# Reviewing a minibinder against Bacillus YabA

Target, the DNA replication initiation control protein YabA: MTEQERVIKDVITFAERNEEERMFDNVKSYINKIKRQRDNLRIELKKYQSNEKIAELENEIERLRVSSVFILNEKERKEEIKFKKEHREKCDSGIYHFFEATDLGIAVDVKCRECGVDKDITDYSAW

Starting binder, 63 residues: LSVVLDDDGMIELFLRLNRSEFPGFDDDDLLEVGYLMAADLHARHGRPARVTVEIVDDDDAPN

Predicted complex (target, then binder):
């Protein structure tokens, strides 16, 4: 391996690492933007007394909520809450969340940080 | 916050998210960050992507 090849490889590796950080920043900025838009609409909603304008603003708030992603459906949320409660009480511990994106969908696992027990809470019937 | 890109077979990323660094985010917003990163990494690279999220407070973070 020549020195020039090694330098090129180092530049490519650095660029790839920076790209992941940019993706993280973009996701954070997107979520912040959606939250600010919802907050602004809620403030505007308080200014109006007309049922037509209130309904218009409530619909836009709901559209932004859907756009910011429901990561867990009702069934998955119930299982997450149950798992969190059991391990908070028994292990005095928080949990990890794992999101695995595949061609078929996004799976969700939870794992106790203390005892290491994990559980796949994914509702595959929703796929 | 820790960001690690793993090998060519599966993309693995660990996100340790401190609540104090994300004003206005609740825990669901922080989980959404991990969810969207997994979706984006998979879409971008065409490989399975697994993102682990650990939510911490300043009391949990090392000084």
């Amino acid at each position: 391996m020549t020195e020039q090849e090694r330098v090129i490889k180092d530049v490519i590796t650095f660029a790839e690492r920076n790209e992941e950080e940019r993706m993280f920043d973009n996701v954070k900025s997107y979520i912040n933007k959606i939250k600010r838009q919802r907050d602004n609409l809620r403030i505007e909603l308080k200014k109006y007394q007309s049922n037509e304008k209130i309904a218009e603003l409530e619909n836009e708030i709901e559209r932004l909520r859907v756009s910011s992603v429901f990561i867990l459906n009702e069934k998955e949320r119930k299982e997450e809450i149950k798992f969190k409660k059991e391990h908070r009480e028994k292990c005095d511990s928080g949990i990890y969340h794992f999101f695995e994106a595949t061609d078929l969908g996004i799976a969700v696992d939870v794992k106790c940080r203390e005892c290491g027990v994990d559980k796949d809470i994914t509702d595959y019937s929703a796929w | 916050l820790s960001v690690v890109l793993d090998d060519d077979g599966m993309i693995e990323l660990f996100l340790r998210l401190n609540r104090s660094e994300f004003p206005g985010f609740d825990d669901d917003d922080l989980l959404e960050v991990g969810y969207l990163m997994a979706a984006d990494l998979h879409a971008r690279h065409g490989r399975p992507a697994r993102v682990t999220v650990e939510i911490v407070d300043d009391d949990d973070a090392p000084n």

In the starting model, the binder's helix lay across a mostly hydrophobic target surface including Met23, Phe24, Val27, Ile31, Ile71 and Phe99. Its third strand paired with the target strand running from His97 to Ala101, and its acidic residues met target Lys35, Arg77 and Arg113. All structures and binding effects here are computed estimates, still to be confirmed by experiment.

## Round 1: Leu1Met, Phe25Trp, Asp40Met

Binder Leu1 grazed target Phe24, Phe25 rested against target Lys28, Ile31 and Asn32, and Asp40 touched target Met23. Together, the edits were predicted to strengthen binding, and the variant became the current lead.

Met1 reached target Glu20, Glu21 and Phe24. Trp25 added target Lys35 and a hydrogen bond to Asn32, while Met40 added target Val27. Broader coverage and the removal of a charge from a hydrophobic patch may both have helped.

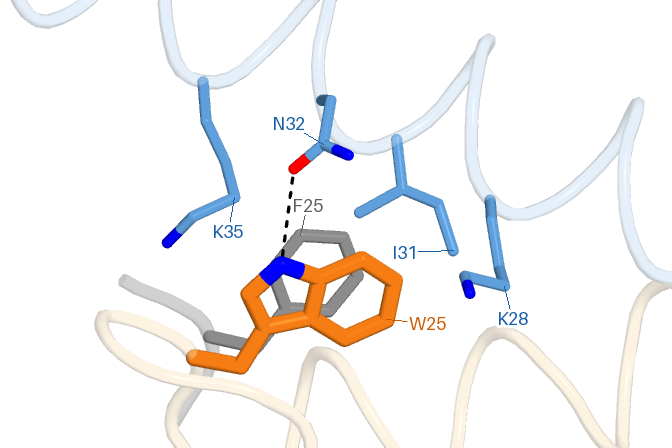
Phe25Trp beside target Lys28, Ile31, Asn32 and Lys35, with the old side chain gray, the new one orange and target residues blue. Throughout, dashed lines are the polar contacts of just the one model drawn; only those that persist from model to model count as bonds in the text.

## Round 2: Met1Ile, Met40Tyr, Glu54His

Binder Met1 touched target Glu20, Glu21 and Phe24, Met40 covered target Met23 and Val27, and Glu54 formed a salt bridge with target Arg113. Modelling suggested that the edits hindered recognition, so they were dropped.

Ile1 made no lasting contact. Tyr40 traded target Val27 for a hydrogen bond to Asn26, and His54 hydrogen-bonded to target Arg113. Those bonds apparently did not repay the lost contacts.

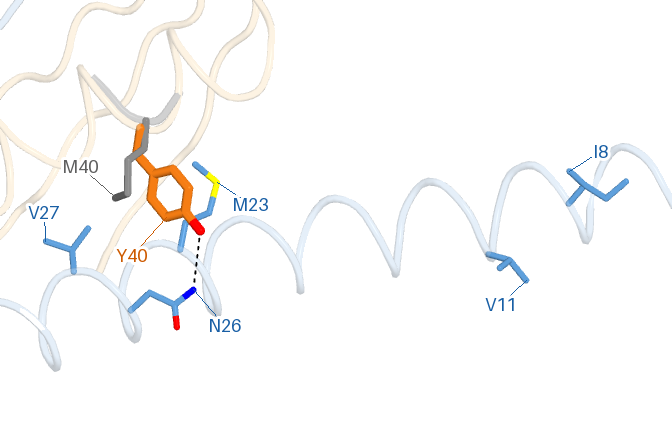
Met40Tyr near target Met23, Asn26 and Val27.

## Round 3: Glu32Leu, Val33Ala, Glu54Gln

Binder Glu32 touched target Ile31, Val69 and Ile71, Val33 met target Phe24 and Val27, and Glu54 paired with target Arg113. The set was a non-event for predicted binding, and the current lead stood.

Leu32 lost target Val69, Ala33 lost target Val27, and Gln54 stayed against target Arg113 without a salt bridge. These contacts seemed dispensable, unless opposing effects cancelled.

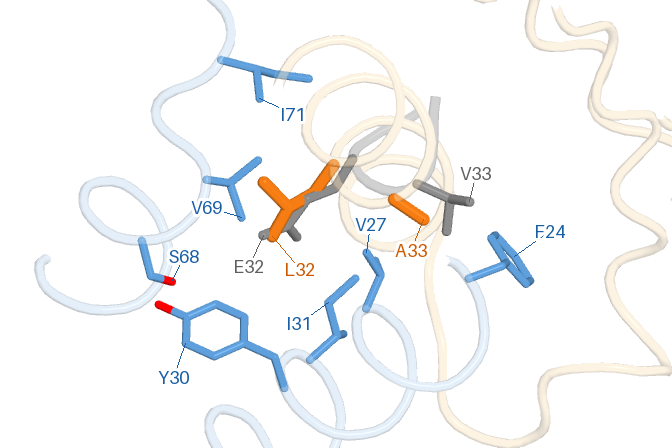
Glu32Leu and Val33Ala near target Phe24, Val27, Ile31, Val69 and Ile71.

## Round 4: Met37Val, Val51Leu

Binder Met37 lay against target Met23 and Phe24, while Val51 shared backbone hydrogen bonding with target Phe99. With these edits, computed affinity was badly compromised, and neither was kept.

Val37 no longer reached target Phe24, nor did binder Leu17. Leu51 preserved the strand pairing. Short, branched valine probably filled the hydrophobic patch poorly, though leucine could also have crowded the binder's core.

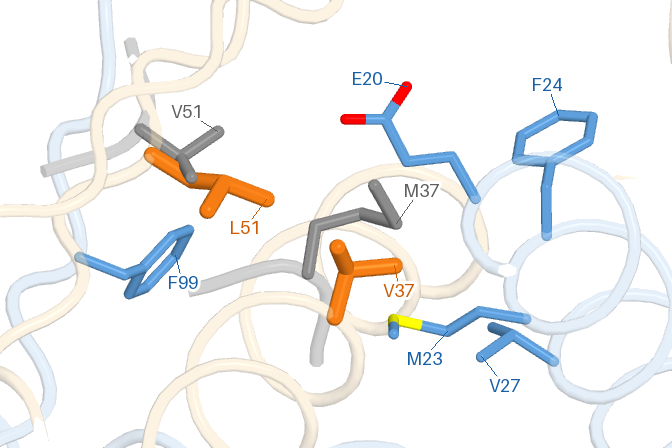
Met37Val and Val51Leu with target Met23, Phe24 and Phe99.

## Round 5: Ala39Thr, Ala43Pro, Arg50Asn, Val56Ala

Binder Arg50 touched target Phe98 and Glu100 and formed a salt bridge with Asp109. Ala39 skimmed target Ala101 and Ile106, Val56 skimmed target Arg113, and Ala43 had no regular partner. Predicted binding decreased sharply, and the set was discarded.

Asn50 retained only target Glu100, Thr39 met target Ile106, and Pro43 and Ala56 were unengaged. Binder His42 lost some contacts with target Thr102 and Asp103. Proline may have distorted the helix, compounding the loss of arginine's interactions.

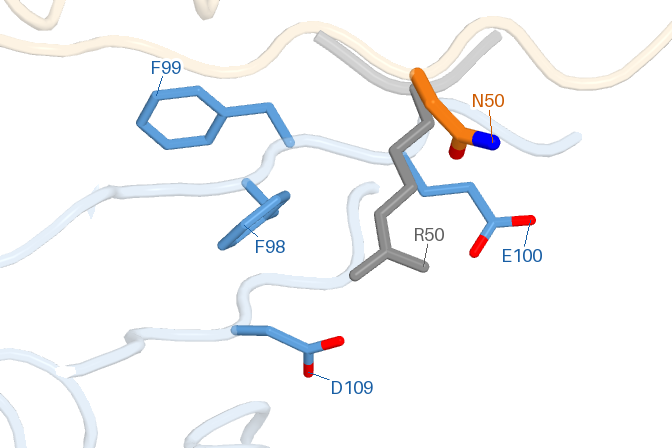
Arg50Asn near target Phe98, Glu100 and Asp109.

## Round 6: Gly24Tyr, Leu31Phe, Arg50Tyr, Ile55Val

The backbones of binder Gly24 and Ile55 hydrogen-bonded to target Lys35 and Arg113, respectively. Binder Leu31 sat against target Ile71, His97 and Phe99, and Arg50 paired with target Asp109. This variant was expected to fall far short of the current lead and was set aside.

The complex could not be modelled reliably, so no new contacts could explain the result. Replacing a loop glycine or enlarging the leucine might have upset the fit.

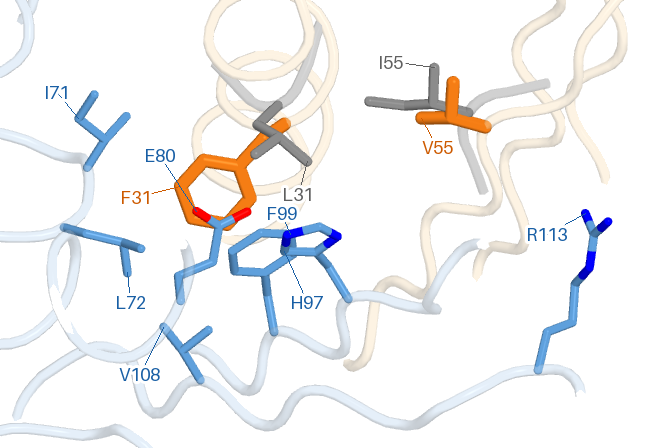
Leu31Phe and Ile55Val with target Ile71, His97, Phe99 and Arg113.

## Round 7: Glu32Leu, Ala43Lys, Val56Leu

Binder Glu32 contacted target Ile31, Val69 and Ile71, Ala43 was unengaged, and Val56 brushed target Arg113. The edits left predicted binding essentially as it was and were not adopted.

Leu32 again lost target Val69, Lys43 found no partner, and Leu56 remained marginal. Positions 43 and 56 probably lay too far toward the periphery for these swaps to matter.

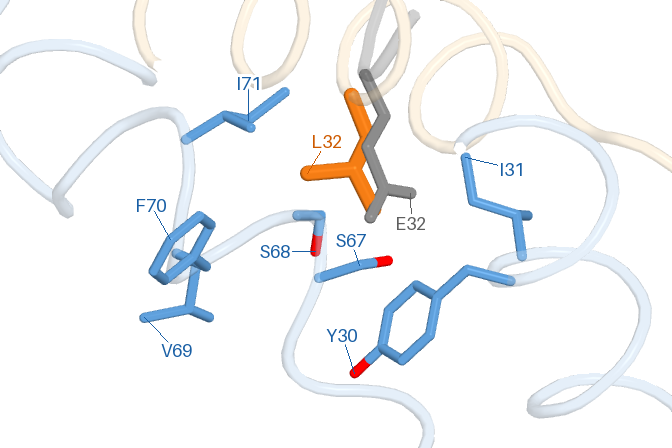
Glu32Leu near target Ile31, Val69 and Ile71.

## Round 8: Phe22Trp, Glu32Asp, Ala43Leu

Binder Phe22 touched target Lys28, Glu32 lay by target Ile31, Val69 and Ile71, and Ala43 lacked a partner. The model suggested little effect on recognition, so the current lead was unchanged.

Trp22 added target Phe24, Asp32 hydrogen-bonded to the target's Phe70 backbone, and Leu43 stayed free. Binder Leu17, Asp29 and Val33 each lost a contact, perhaps offsetting the additions.

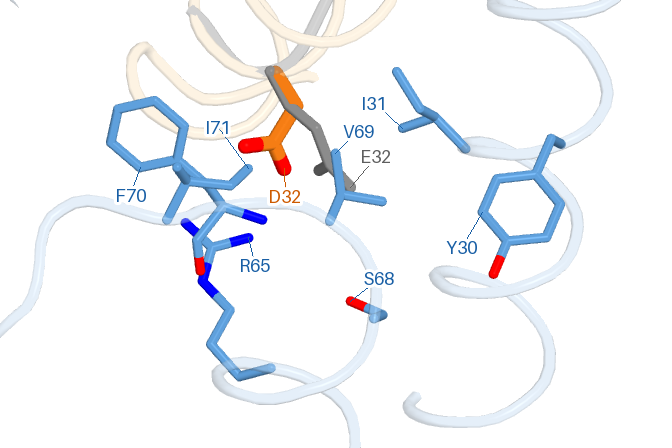
Glu32Asp near target Ile31, Val69, Phe70 and Ile71.

## Round 9: Phe22Leu, Val33Ala, Arg50Ala, Glu54Lys

Binder Phe22 met target Lys28, and Val33 met target Phe24 and Val27. Binder Arg50 and Glu54 formed salt bridges with target Asp109 and Arg113, respectively. The combination was a large loss for predicted binding and went no further.

Leu22 kept its contact, Ala33 hardly reached the target, and Ala50 retained only target Phe98. Lys54 put a positive charge beside target Arg113. Since Ala33 and a neutral position 54 had been tolerated, repulsion and the missing Arg50 were the likelier causes.

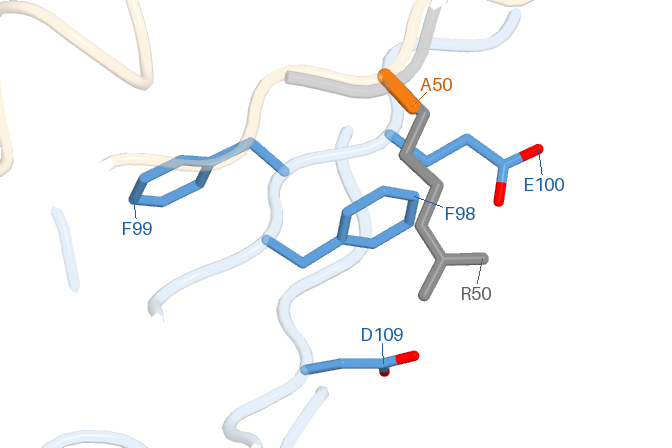
Arg50Ala near target Phe98, Glu100 and Asp109.

## Round 10: Asp29Glu, Val33Ile, His45Tyr, Pro48Thr

Binder Asp29 touched target Ile31 and paired with Lys35, while Val33 met target Phe24 and Val27. His45 had no consistent contact, and Pro48 grazed target Ala101. Computed affinity improved, and all four edits entered the current lead.

The longer Glu29 formed salt bridges with both target Lys35 and Arg38. Ile33 kept valine's partners, and Thr48 met target Glu100. Tyr45 lay against target Val7, Asp10, Val11 and Phe14, a helix that binder Val3 and Leu5 now also touched. This wider interface and the added salt bridge plausibly shared the credit.

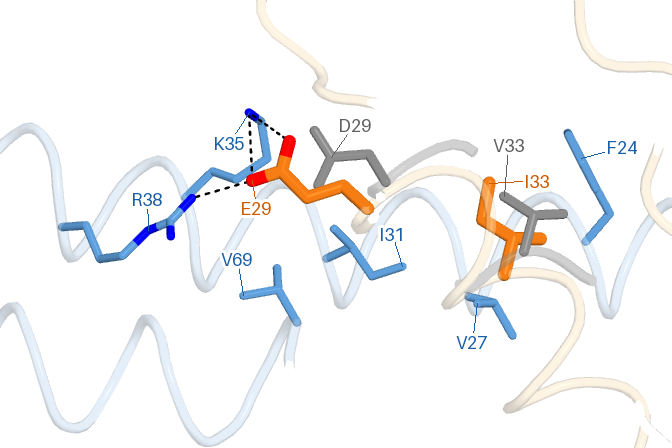
Asp29Glu and Val33Ile with target Phe24, Val27, Lys35 and Arg38.

## Round 11: Ser2His, Leu5Ile

Binder Ser2 brushed target Glu20, and Leu5 contacted target Ile8 and Val11. Predicted binding increased, and this variant became the current lead.

His2 met target Ala15, while Ile5 kept leucine's partners. Backbone hydrogen bonds appeared between binder Val3 and target Glu20, and between binder Asp7 and target Gln4. Isoleucine favors strands and may have steadied this segment.

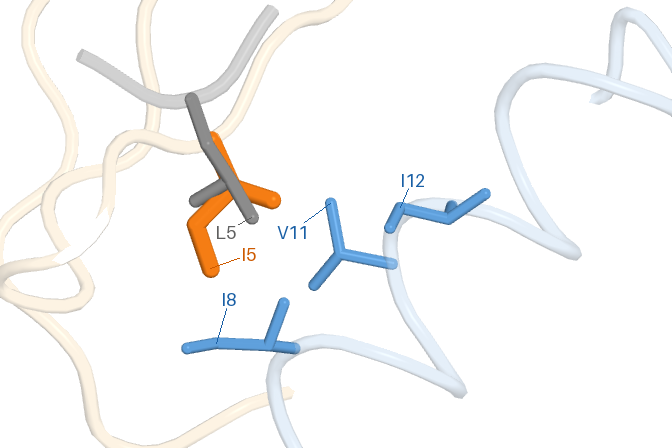
Leu5Ile beside target Ile8, Val11 and Ile12.

## Round 12: Asp6Glu, Thr52Asp

Binder Asp6 skimmed target Ile8, and Thr52 rested on target Tyr96 and Phe98. The variant was expected to trail the current lead by a wide margin and was dropped.

Glu6 was unengaged, Asp52 lost target Tyr96, and binder Val3 lost its hydrogen bond to target Glu20. Aspartate probably suited neither the strand nor its aromatic neighbors, although its effect was not isolated.

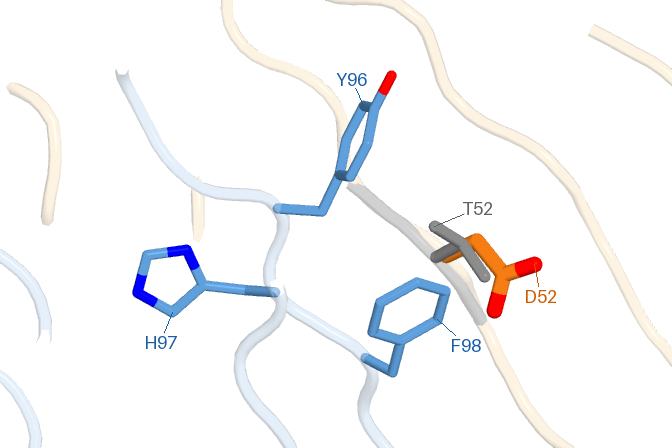
Thr52Asp near target Tyr96, His97 and Phe98.

## Round 13: Val3Ile, Glu21Arg, Glu29Gln, Tyr35Phe

Binder Val3 touched target Phe14 and Glu20, Glu21 grazed target Lys28, and Glu29 paired with target Lys35 and Arg38. Binder Tyr35 covered target Ile71, Phe99 and Ile106. The edits greatly weakened modelled binding and were not retained.

Phe35 kept tyrosine's contacts and Arg21 made none, but neutral Gln29 lost both salt bridges. Ile3 lost target Phe14 and its hydrogen bond, and binder Ile5 and Asp7 disengaged. Both the missing charge and the loosened N-terminus probably contributed.

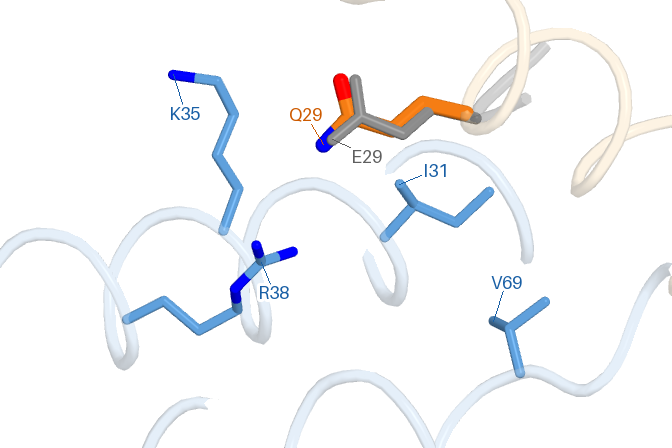
Glu29Gln near target Ile31, Lys35 and Arg38.

## Round 14: Val3Ala, Leu31Glu, Ile55Leu

Binder Val3 met target Phe14 and Glu20, Leu31 lay against target His97 and Phe99, and Ile55 brushed target Arg113. Modelling suggested severely hindered recognition, and the current lead stood.

Ala3 preserved its contacts, and Leu55 gained a backbone hydrogen bond to target Arg113. Glu31 paired with target Lys84 but lost Phe99 and approached the like-charged Glu80. An acid in this leucine's place was the likeliest problem.

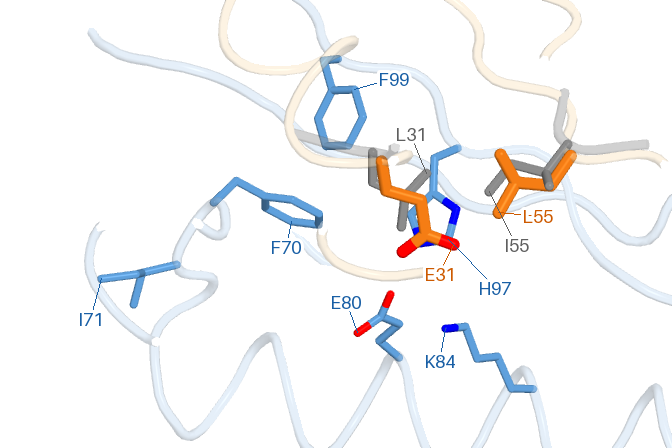
Leu31Glu and Ile55Leu, shown with target Glu80, Lys84, His97 and Phe99.

## Round 15: Leu31Phe, Leu36Lys, Leu41Ser, Tyr45Glu

Binder Leu31 touched target His97 and Phe99, and Leu36 touched target Val27, Tyr30 and Ile31. Binder Leu41 covered target Phe14 and Met23, and Tyr45 covered target Asp10, Val11 and Phe14. The set was a heavy loss for predicted binding and was discarded.

Phe31 kept its partners, but Lys36 lost target Ile31. Ser41 exchanged its packing for a hydrogen bond to target Glu20, and Glu45 sat near the like-charged target Glu16. Making three hydrophobic side chains polar probably undermined the helix's fit.

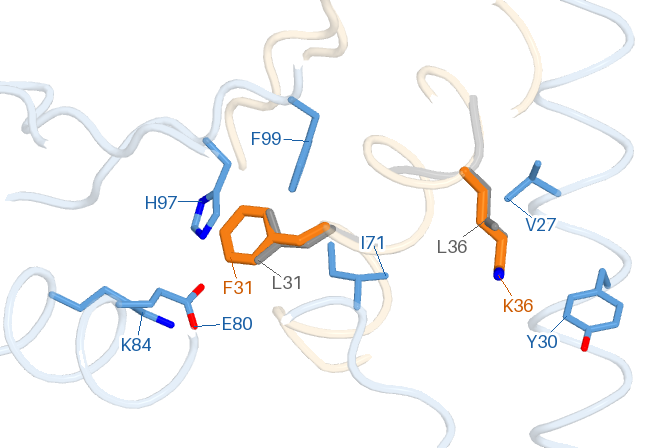
Leu31Phe and Leu36Lys with target Val27, Tyr30, His97 and Phe99.

## Round 16: Leu31Ile, Glu32Tyr, Ala49Leu

Binder Leu31 contacted target His97 and Phe99. Binder Glu32 touched target Ile31, Ser68 and Ile71 and hydrogen-bonded to the Val69 backbone, while Ala49 paired backbones with target Ala101. Computed affinity was severely compromised, so the edits were left out.

Binder Ile31 added target Ile71, and Tyr32 lost the hydrogen bond. Leu49 touched target Val11 but lost its strand pairing, and binder Val3 and Ile5 shed contacts. Bulk at position 49 may have wedged the surfaces apart.

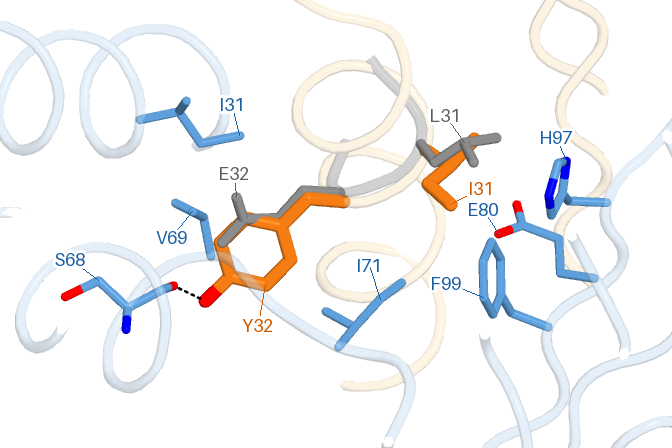
Glu32Tyr and Leu31Ile near target Ser68, Val69, Ile71, His97 and Phe99.

## The final design and what YabA favors

The best design overall came from round 11: MHVVIDDDGMIELFLRLNRSEFPGWDDDELLEIGYLMAAMLHARYGRTARVTVEIVDDDDAPN

It carried Leu1Met, Ser2His, Leu5Ile, Phe25Trp, Asp29Glu, Val33Ile, Asp40Met, His45Tyr and Pro48Thr. Its interface was modelled confidently, and it was predicted to bind far better than the start.

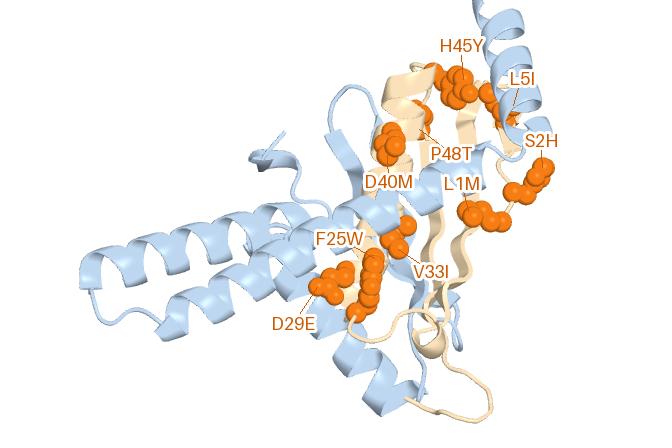
The final complex, with the target pale blue, the binder pale orange and side chains that differ from the start as orange spheres.

The predictions favored a hydrophobic helix face, with binder Ile33, Leu36, Met37, Met40 and Leu41 covering target Met23, Phe24, Val27 and Ile31, and binder Leu31 and Tyr35 against target Phe99. Aromatic binder Trp25 and Tyr45 extended the interface at either end, while binder Val3 and Ile5 engaged the target's first helix.

They also favored intact backbone pairing at binder positions 49, 51 and 53, a small residue at 49, and threonine at 52 against target Tyr96 and Phe98. Binder Glu29 suited target Lys35 and Arg38, and binder position 54 accepted glutamate or glutamine beside target Arg113. Every variant replacing binder Leu31 or Arg50 fared much worse, though always with other edits present. Binder position 32 tolerated leucine or aspartate, and 43 lysine or leucine.

The predictions argued against polar residues on the hydrophobic face, proline in the helix, shortening binder Met37, and like charges near target Glu16, Glu80 or Arg113. Because edits came in groups, these preferences remain inferences.